# Reshaping a two-helix contact surface on an Acb2/Tad1 hairpin domain protein

## The surface and the starting binder

The surface covered by the binder was a mostly helical face of the target, a bacterial Acb2/Tad1 hairpin domain-containing protein. One long helix supplied most of it, offering a mixture of acidic, basic, polar and greasy side chains. A short loop carrying an arginine and a proline bordered it on one side, and a glycine-rich loop lay near the start of the long helix. The structures and the binding outcomes discussed here all came from calculation; none was measured in an experiment.

Target sequence: MSERKTEGSVCCESRPETEGEYRVGVSFNPGGNADVDLIKRMAANLIDAVGAAGKDHRCTAIAQTAFEEGAMWAVKSVTKPKRH

Starting binder sequence: MSEELRRLVERFRRVMRDPSSTVREALNLQEEARDAVYRSSMSDIREFIRALEGLIRESEGRGDKSSEAVKKILVLQNLVLAAATELARREKQ

Co-folded model of the target and the binder:
């Protein structure tokens, strides 16, 4: 896919969102829970690491899905209210 | 390494040494560092990784097993992974 051309504007450099960041929703934390941010950042980086280092794309896809699903459960765990 | 990255290492060192600091402070620095890594040369990124690894060893050597101290070390380790992943991404290109 060709890159979009920029006509005459000064472009502000910003880091593009990674696949891992997108998949785990790293920026979504309305409660501000630091453990959620810690977990999501770690999971996003694992997804990206296996994407960069992986040599077999079937194994890579399976691993990335497992990390994404694990992050969902971990977030549930650290945000779960105490039992009565 | 760049002045930007050098300043980040020193800010991380202060957070790691301060027992009243929290994992939130380390997480905020990690986000700044990821942006700085993206802007940096591969040579500077490798130097940054080495500096972070040294800081991790220094922090582990203090033996603080409190929850916040452990979490702050986890942030540094994860940042090393992110920086190494950026190097690997560029090498694939």
């Amino acid at each position: 896919m060709s890159e979009r051309k920029t006509e005459g504007s000064v472009c502000c450099e910003s880091r593009p969102e990674t696949e891992g960041e997108y998949r785990v929703g790293v920026s979504f934390n309305p409660g501000g829970n630091a453990d959620v941010d810690l977990i999501k950042r770690m999971a996003a980086n694992l997804i990206d690491a296996v994407g960069a280092a992986g040599k077999d794309h079937r194994c890579t896809a399976i691993a990335q899905t497992a990390f994404e699903e694990g992050a969902m459960w971990a977030v549930k765990s650290v945000t779960k209210p105490k039992r009565h | 390494m760049s002045e930007e990255l050098r300043r980040l290492v020193e800010r991380f060192r202060r957070v790691m040494r301060d027992p009243s600091s929290t994992v939130r402070e380390a997480l905020n620095l990690q986000e700044e560092a990821r942006d700085a890594v993206y802007r940096s040369s591969m040579s500077d990124i490798r130097e940054f990784i080495r500096a972070l690894e040294g800081l991790i060893r220094e922090s582990e050597g203090r033996g603080d097993k409190s929850s916040e101290a452990v979490k702050k070390i986890l942030v540094l380790q994860n940042l090393v992974l992110a920086a190494a992943t950026e190097l690997a991404r560029r090498e694939k290109q």

The binder was a 93-residue minibinder that met the target with its helices 2 and 4. In the starting model, binder Arg24 and Leu27 sat near target Ala34, Asp37 and Leu38. Further along helix 2, binder Glu31, Arg34, Asp35 and Tyr38 gathered around target Arg15, with target Glu21 and Arg41 close by. On helix 4, binder Lys71 paired with target Asp35, Asn78 and Leu81 met target Asn45, and Thr85 and Lys92 reached the far end of the long target helix. Each variant below was built on the incumbent, the best design up to that point.

## Asparagine 78 to serine

The first variant changed asparagine 78 to serine, on binder helix 4. It was superior to the starting design by the score and became the incumbent, so the change was carried forward. Asn78 had rested against target Met42 and Asn45, with hydrogen bonds to Asn45 from both its side chain and its backbone. Ser78 kept only the backbone bond. Elsewhere, binder Leu27 gained packing on target Arg41, Gln30 a hydrogen bond to Asn45, and Leu74 packing on Met42. The smaller side chain may have let the helices settle more comfortably, which would fit a predicted gain despite the local losses.

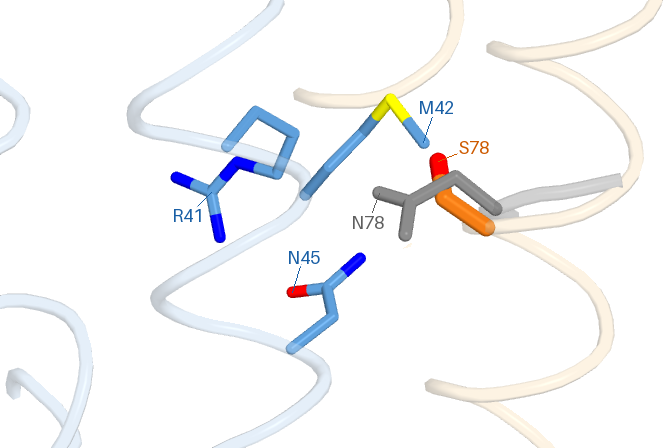
Close-up of asparagine 78 to serine, with the old side chain in gray, the new one in orange and target residues Arg41, Met42 and Asn45 in blue. These views use one predicted model apiece and draw its polar contacts as dashes; the text goes by what most predictions agree on, which may be fewer bonds.

## Arginine 34 to aspartate, with tyrosine 38 to phenylalanine

This variant made two changes on binder helix 2: arginine 34 to aspartate and tyrosine 38 to phenylalanine. It came out ahead of the incumbent in the prediction, and both changes were kept. Arg34 had formed a salt bridge with target Glu21 but lay close to two like charges, target Arg15 and Arg41. Asp34 reversed the pattern, with salt bridges to both arginines and a like charge near Glu21. Phe38 still packed on target Arg15 and Pro16, as Tyr38 had. Binder Asp35 gained contact with target Ser14 and a side-chain hydrogen bond to the backbone of Arg15, while binder Arg39 gained one to the backbone of Glu13. Against this, Leu27 lost its packing on Arg41, Gln30 its bond to Asn45, and Glu31 its salt bridge with Arg15. The better charge match at position 34 is a likely contributor, but the two changes were not separated.

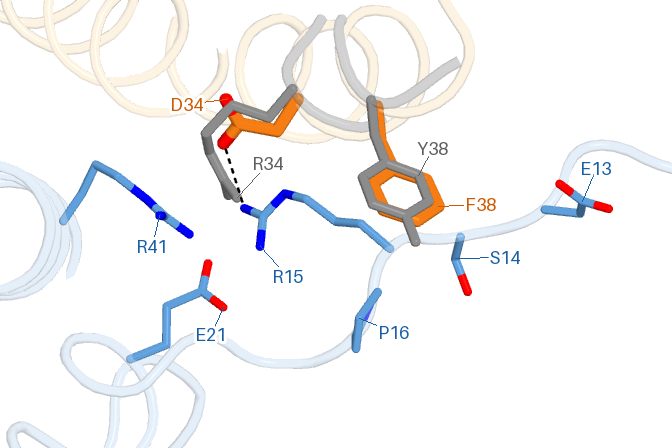
Close-up of arginine 34 to aspartate and tyrosine 38 to phenylalanine, with target residues Glu13, Ser14, Arg15, Pro16, Glu21 and Arg41.

## Leucine 27 to alanine

Leucine 27, on binder helix 2, was changed to alanine. The variant was far inferior to the incumbent by the score, and leucine stayed. Leu27 had packed on target Asp37 and Leu38; Ala27 made no lasting contact with the target. Neighbouring binder Arg24 also lost its packing on target Ala34, although binder Asp35 regained a salt bridge with target Arg15. Alanine was probably too short to fill the space that leucine had occupied.

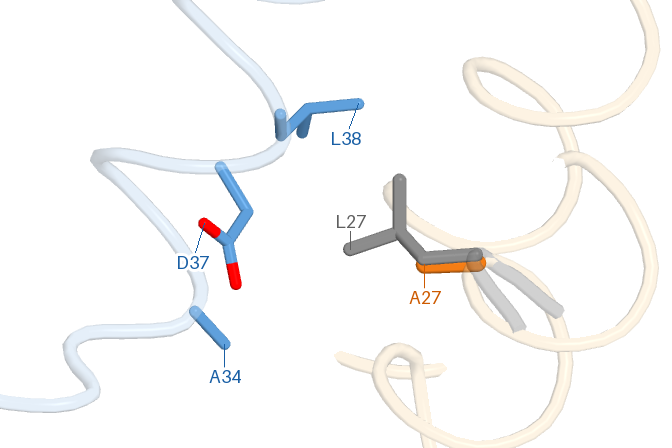
Close-up of leucine 27 to alanine, with target residues Ala34, Asp37 and Leu38.

## Lysine 71 to threonine, with leucine 74 to phenylalanine

On binder helix 4, lysine 71 became threonine and leucine 74 became phenylalanine. This variant was expected to be a much weaker binder than the incumbent, which therefore stood. Lys71 had made a salt bridge with target Asp35 and packed on Leu38, while Leu74 had packed on Leu38 and Met42. The model could not place either new side chain reliably, so there are no new contacts to compare. Threonine cannot supply lysine's positive charge, which may be part of the predicted loss, but the share belonging to each change is unknown.

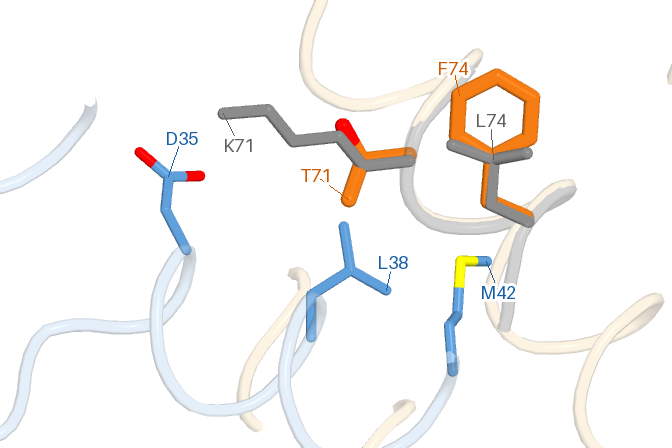
Close-up of lysine 71 to threonine and leucine 74 to phenylalanine, with target residues Asp35, Leu38 and Met42.

## Glutamine 30 to asparagine, with aspartate 35 to asparagine

The next variant changed glutamine 30 and aspartate 35, both on binder helix 2, to asparagine. By the score it was superior to the incumbent, and it took over with both changes in place. Gln30 had packed on target Arg41, whereas the shorter Asn30 only grazed it. Asn35 retained what Asp35 had: contact with target Ser14 and a side-chain hydrogen bond to the backbone of Arg15. The listed contacts therefore do not explain the predicted gain, nor do they show which change produced it.

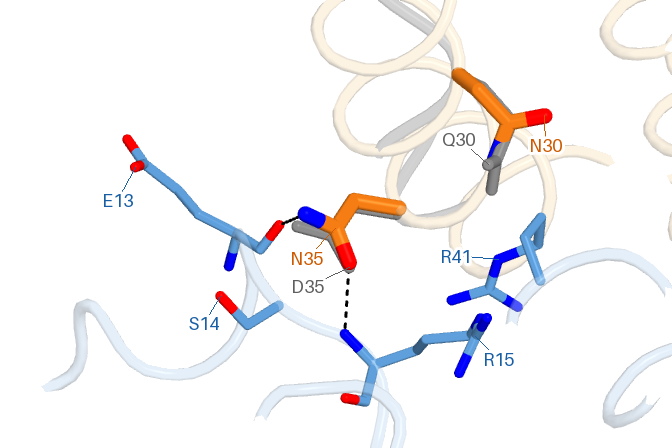
Close-up of glutamine 30 to asparagine and aspartate 35 to asparagine, with target residues Glu13, Ser14, Arg15 and Arg41.

## Asparagine 30 to serine

Asparagine 30 was changed to serine. The variant scored level with the incumbent, and asparagine was retained. Asn30 had made only slight contact with target Arg41, and Ser30 made none that lasted. With so little contact at stake, exchanging one small polar residue for another would be expected to matter little.

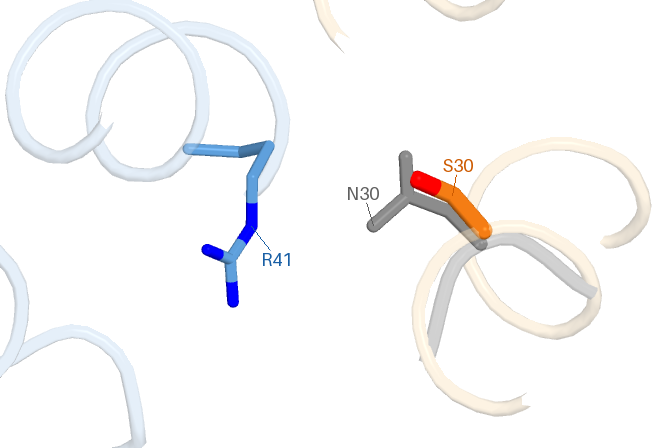
Close-up of asparagine 30 to serine, with target residue Arg41.

## Aspartate 34 to phenylalanine, with phenylalanine 38 to histidine

Here aspartate 34 became phenylalanine and phenylalanine 38 became histidine. The variant fell far behind the incumbent in the prediction, and neither change was kept. Phe34 still packed on target Arg15 but lost the salt bridges to Arg15 and Arg41. His38 also stayed on Arg15 but no longer touched Pro16. Nearby, binder Asn35 exchanged its contact with Ser14 and its bond to the Arg15 backbone for a hydrogen bond to the Arg15 side chain, and Arg39 lost its bond to the backbone of Glu13. Binder Glu31 picked up a salt bridge with Arg41 but came close to the like charge of Glu21. Losing the negative charge at position 34 probably hurt, though the histidine may have contributed too.

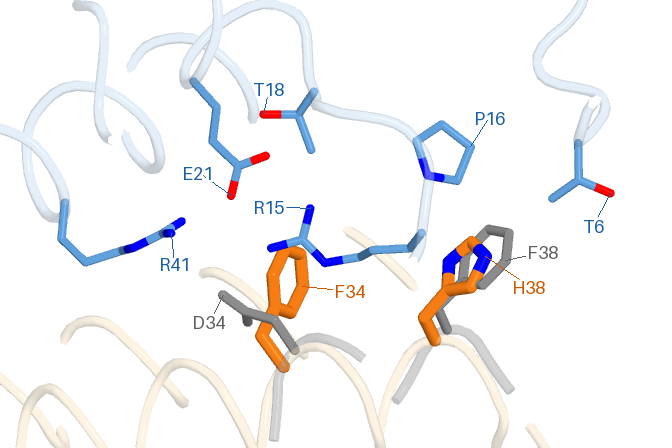
Close-up of aspartate 34 to phenylalanine and phenylalanine 38 to histidine, with target residues Thr6, Arg15, Pro16, Thr18, Glu21 and Arg41.

## Asparagine 30 to valine, with valine 75 to phenylalanine

This variant paired asparagine 30 to valine, on helix 2, with valine 75 to phenylalanine, on helix 4. It was predicted to bind far more weakly than the incumbent, which was left unchanged. Val30 made no lasting contact. Phe75 packed on target Asp37, Leu38 and Arg41, where Val75 had only brushed Leu38, yet binder Leu81 lost its packing on target Leu46. The added contact clearly did not pay in the prediction; a large ring may have crowded the space between the helices.

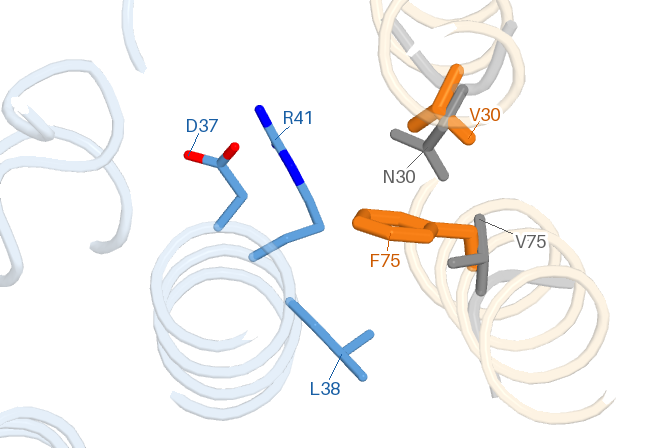
Close-up of asparagine 30 to valine and valine 75 to phenylalanine, with target residues Asp37, Leu38 and Arg41.

## Arginine 24 to glutamine, with lysine 71 to alanine

Arginine 24 was changed to glutamine and lysine 71 to alanine. By the score the variant was far inferior, and both original residues remained. Arg24 had formed a salt bridge with target Asp37, a side-chain hydrogen bond to the backbone of Gly32 and packing on Ala34; Gln24 kept only faint contact with Ala34 and Asp37. Ala71 lost the salt bridge to target Asp35 and most of the contact with Leu38. Binder Leu27 gained packing on Arg41. The likeliest reason for the predicted drop is the loss of two positive charges facing target aspartates, although their separate costs cannot be told.

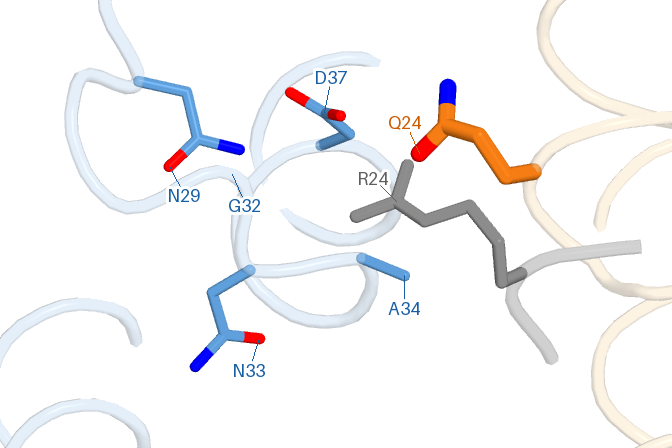
Close-up of arginine 24 to glutamine, with target residues Asn29, Gly32, Asn33, Ala34 and Asp37.

## Aspartate 34 to glutamine, with serine 78 to arginine

In this variant aspartate 34 became glutamine and serine 78 became arginine. It was expected to be a far weaker binder, and the incumbent held. The changes removed the aspartate that had paired with target Arg15 and Arg41, and the serine whose side chain and backbone both bonded to target Asn45 in the incumbent. Neither replacement was placed with confidence, so the contacts cannot say how they behaved. Glutamine carries no charge to offer the two arginines, which may account for some of the predicted loss.

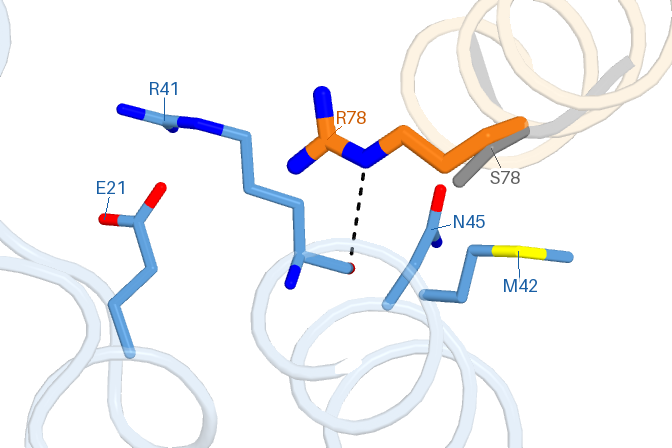
Close-up of serine 78 to arginine, with target residues Glu21, Arg41, Met42 and Asn45.

## Asparagine 35 to glycine, with serine 78 to leucine

Asparagine 35 was replaced by glycine and serine 78 by leucine. The variant came out far behind in the prediction, and both changes were dropped. Gly35, having no side chain, lost the contact with target Ser14 and the bond to the Arg15 backbone. Leu78 packed on target Arg41 and Met42 and kept its backbone bond to Asn45, but not the side-chain bond. Binder Leu27 also let go of Asp37, and Leu81 of Leu46. Leucine's bulk may have disturbed the helix packing, but the glycine change clouds that reading.

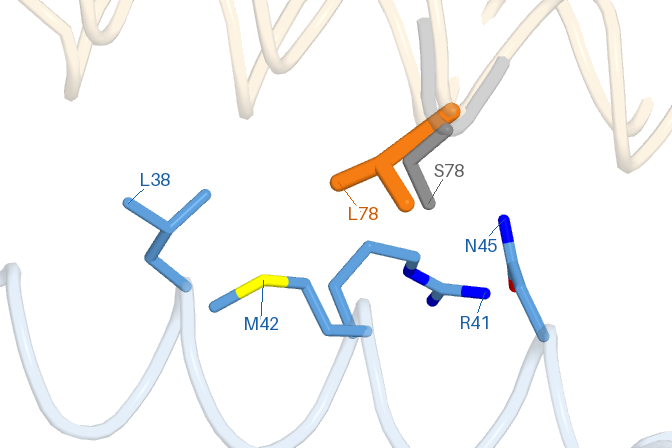
Close-up of serine 78 to leucine, with target residues Leu38, Arg41, Met42 and Asn45.

## Asparagine 30 to phenylalanine

Asparagine 30 was changed to phenylalanine, with nothing else altered. The variant was far inferior to the incumbent by the score, and asparagine stayed. Phe30 packed on target Arg41, which Asn30 had scarcely met. At the same time, binder Ser78 lost its side-chain hydrogen bond to Asn45, and Leu81 its packing on Leu46. The large ring probably gained its own contact at the expense of its neighbours'.

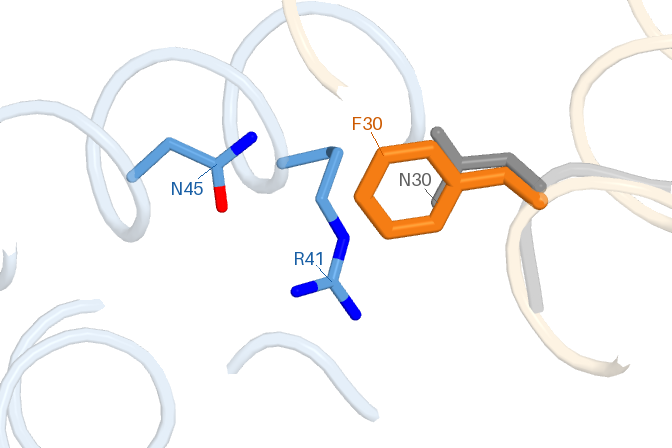
Close-up of asparagine 30 to phenylalanine, with target residues Arg41 and Asn45.

## Alanine 82 to glutamate

Alanine 82, on binder helix 4, was changed to glutamate. A far weaker binder than the incumbent was predicted, so alanine remained. Ala82 had only skimmed target Asn45. Glu82 packed on Arg41 and Asn45, made a salt bridge with Arg41 and a hydrogen bond to Asn45, but also came near the like charge of target Glu21, while binder Leu81 lost Leu46. More contacts thus accompanied a much poorer prediction, perhaps because the longer side chain did not fit where alanine had been.

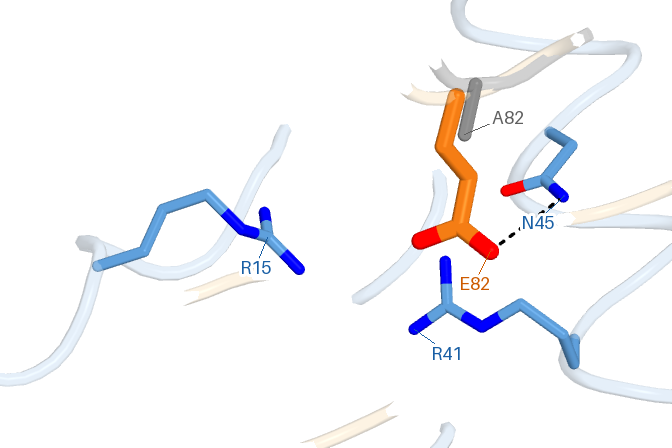
Close-up of alanine 82 to glutamate, with target residues Arg15, Arg41 and Asn45.

## Phenylalanine 38 to methionine

Phenylalanine 38 became methionine. The variant was inferior to the incumbent by the score, plainly though not drastically, and phenylalanine was kept. Met38 still packed on target Arg15 but gave up Pro16. Binder Asn35 lost its contact with Ser14, and Arg39 its side-chain hydrogen bond to the backbone of Glu13. A greasy aromatic ring probably suits the arginine and proline better than a flexible chain does.

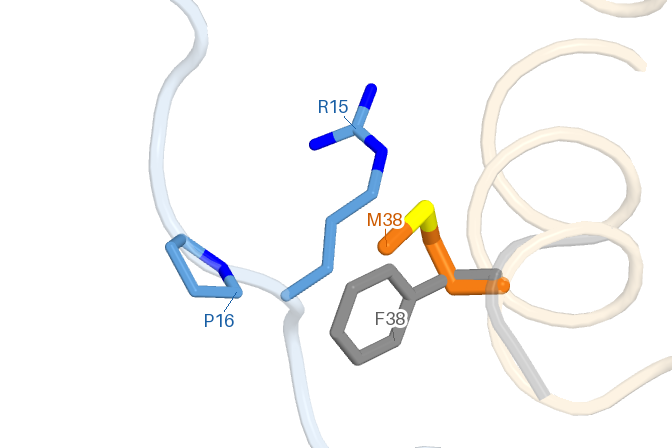
Close-up of phenylalanine 38 to methionine, with target residues Arg15 and Pro16.

## Phenylalanine 38 to arginine, with serine 78 to asparagine

This variant changed phenylalanine 38 to arginine and returned serine 78 to the asparagine of the starting design. In the prediction it came out far behind the incumbent, and neither change was adopted. Arg38 packed on target Arg15 but set a like charge beside it, and contact with Pro16 was gone. Binder Asp34 lost its packing on Arg15, and Asn35 exchanged its Ser14 contact and its bond to the Arg15 backbone for a bond to the Arg15 side chain. Asn78 recovered its packing on Met42 and Asn45 and kept both kinds of hydrogen bond to Asn45. Repulsion between the arginines is the likeliest culprit, although asparagine 78 was not tested apart from it here.

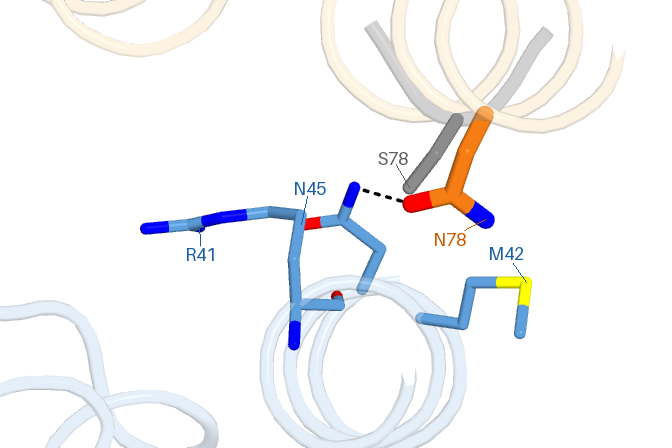
Close-up of serine 78 to asparagine, with target residues Arg41, Met42 and Asn45.

## Aspartate 34 to tyrosine, with lysine 71 to glycine

Aspartate 34 was changed to tyrosine and lysine 71 to glycine. The variant was predicted to be a far weaker binder, and the incumbent was retained. In the incumbent, Asp34 paired with target Arg15 and Arg41, and Lys71 with target Asp35. The positions of the new residues were too uncertain to interpret. Neither carries a charge, so the loss of both sets of salt bridges may underlie the result.

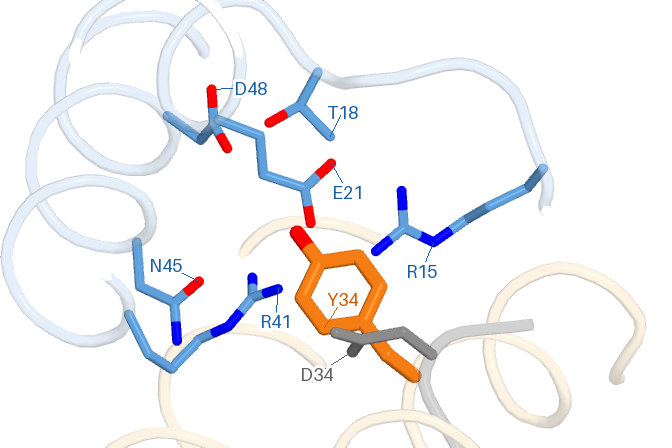
Close-up of aspartate 34 to tyrosine, with target residues Arg15, Thr18, Glu21, Arg41, Asn45 and Asp48.

## Alanine 82 to asparagine, with alanine 88 to glutamine

Two alanines on binder helix 4 were changed, alanine 82 to asparagine and alanine 88 to glutamine. The variant was far inferior by the score, and both alanines stayed. Asn82 packed on target Asn45, and Gln88 on Ala52 and Ala53, where the alanines had made only light contact. Binder Lys92, however, lost its side-chain hydrogen bond to the backbone of Gly51. The larger side chains may have pushed against a close approach of the helices, but the two effects cannot be divided.

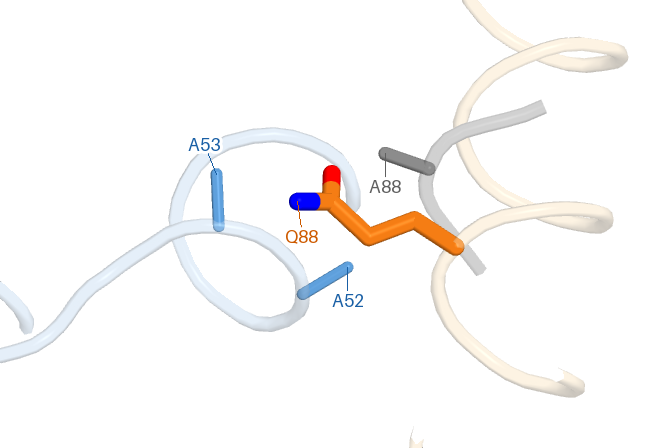
Close-up of alanine 88 to glutamine, with target residues Ala52 and Ala53.

## The best design

The best design overall was the variant that introduced asparagine at positions 30 and 35. It also carried serine 78, aspartate 34 and phenylalanine 38, and it was predicted to be far superior to the starting design. Its interface was modelled with confidence.

Best binder sequence: MSEELRRLVERFRRVMRDPSSTVREALNLNEEADNAVFRSSMSDIREFIRALEGLIRESEGRGDKSSEAVKKILVLQSLVLAAATELARREKQ

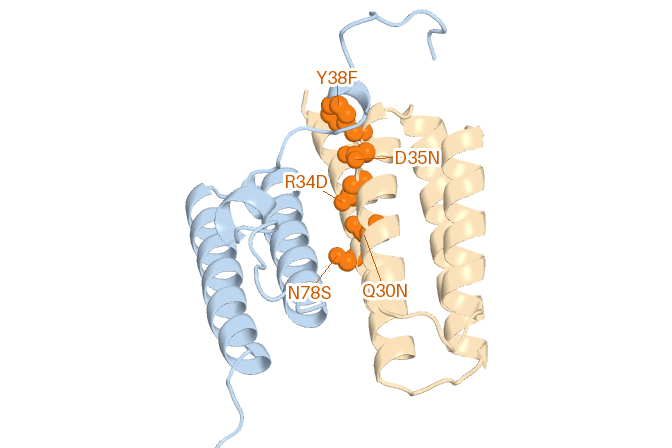
The whole final complex, with the target in pale blue, the binder in pale orange and the side chains that differ from the starting design as orange spheres.

## What this target wants from a binder

The predictions favor matching the target's charges. Near target Arg15 and Arg41, position 34 of the binder did best with aspartate: phenylalanine, glutamine and tyrosine all accompanied large predicted losses, though always beside a second change. Near target Asp35 and Asp37, the predictions favor keeping Lys71 and Arg24; every variant lacking either was much poorer, again with paired changes.

Position 38 calls for a greasy aromatic side chain against target Arg15 and Pro16. Methionine alone was inferior, while histidine and arginine came with larger losses in paired variants. Position 27 needs leucine's bulk against target Asp37 and Leu38, as the alanine variant showed on its own. At position 35, asparagine held target Ser14 and the Arg15 backbone; glycine lost that grip, in a variant that also changed position 78.

Where the helices run close together, small side chains are favored. Serine at position 78 was superior to asparagine in the starting design, and larger replacements there later came with poor predictions, though never alone. Position 30 accepted asparagine or serine equally but not phenylalanine. Position 82 favored alanine over glutamate, and probably over asparagine. The main thing to avoid is bulk added simply to gain contacts: phenylalanine 30 and glutamate 82 each touched more of the target, and each was predicted to bind far more weakly.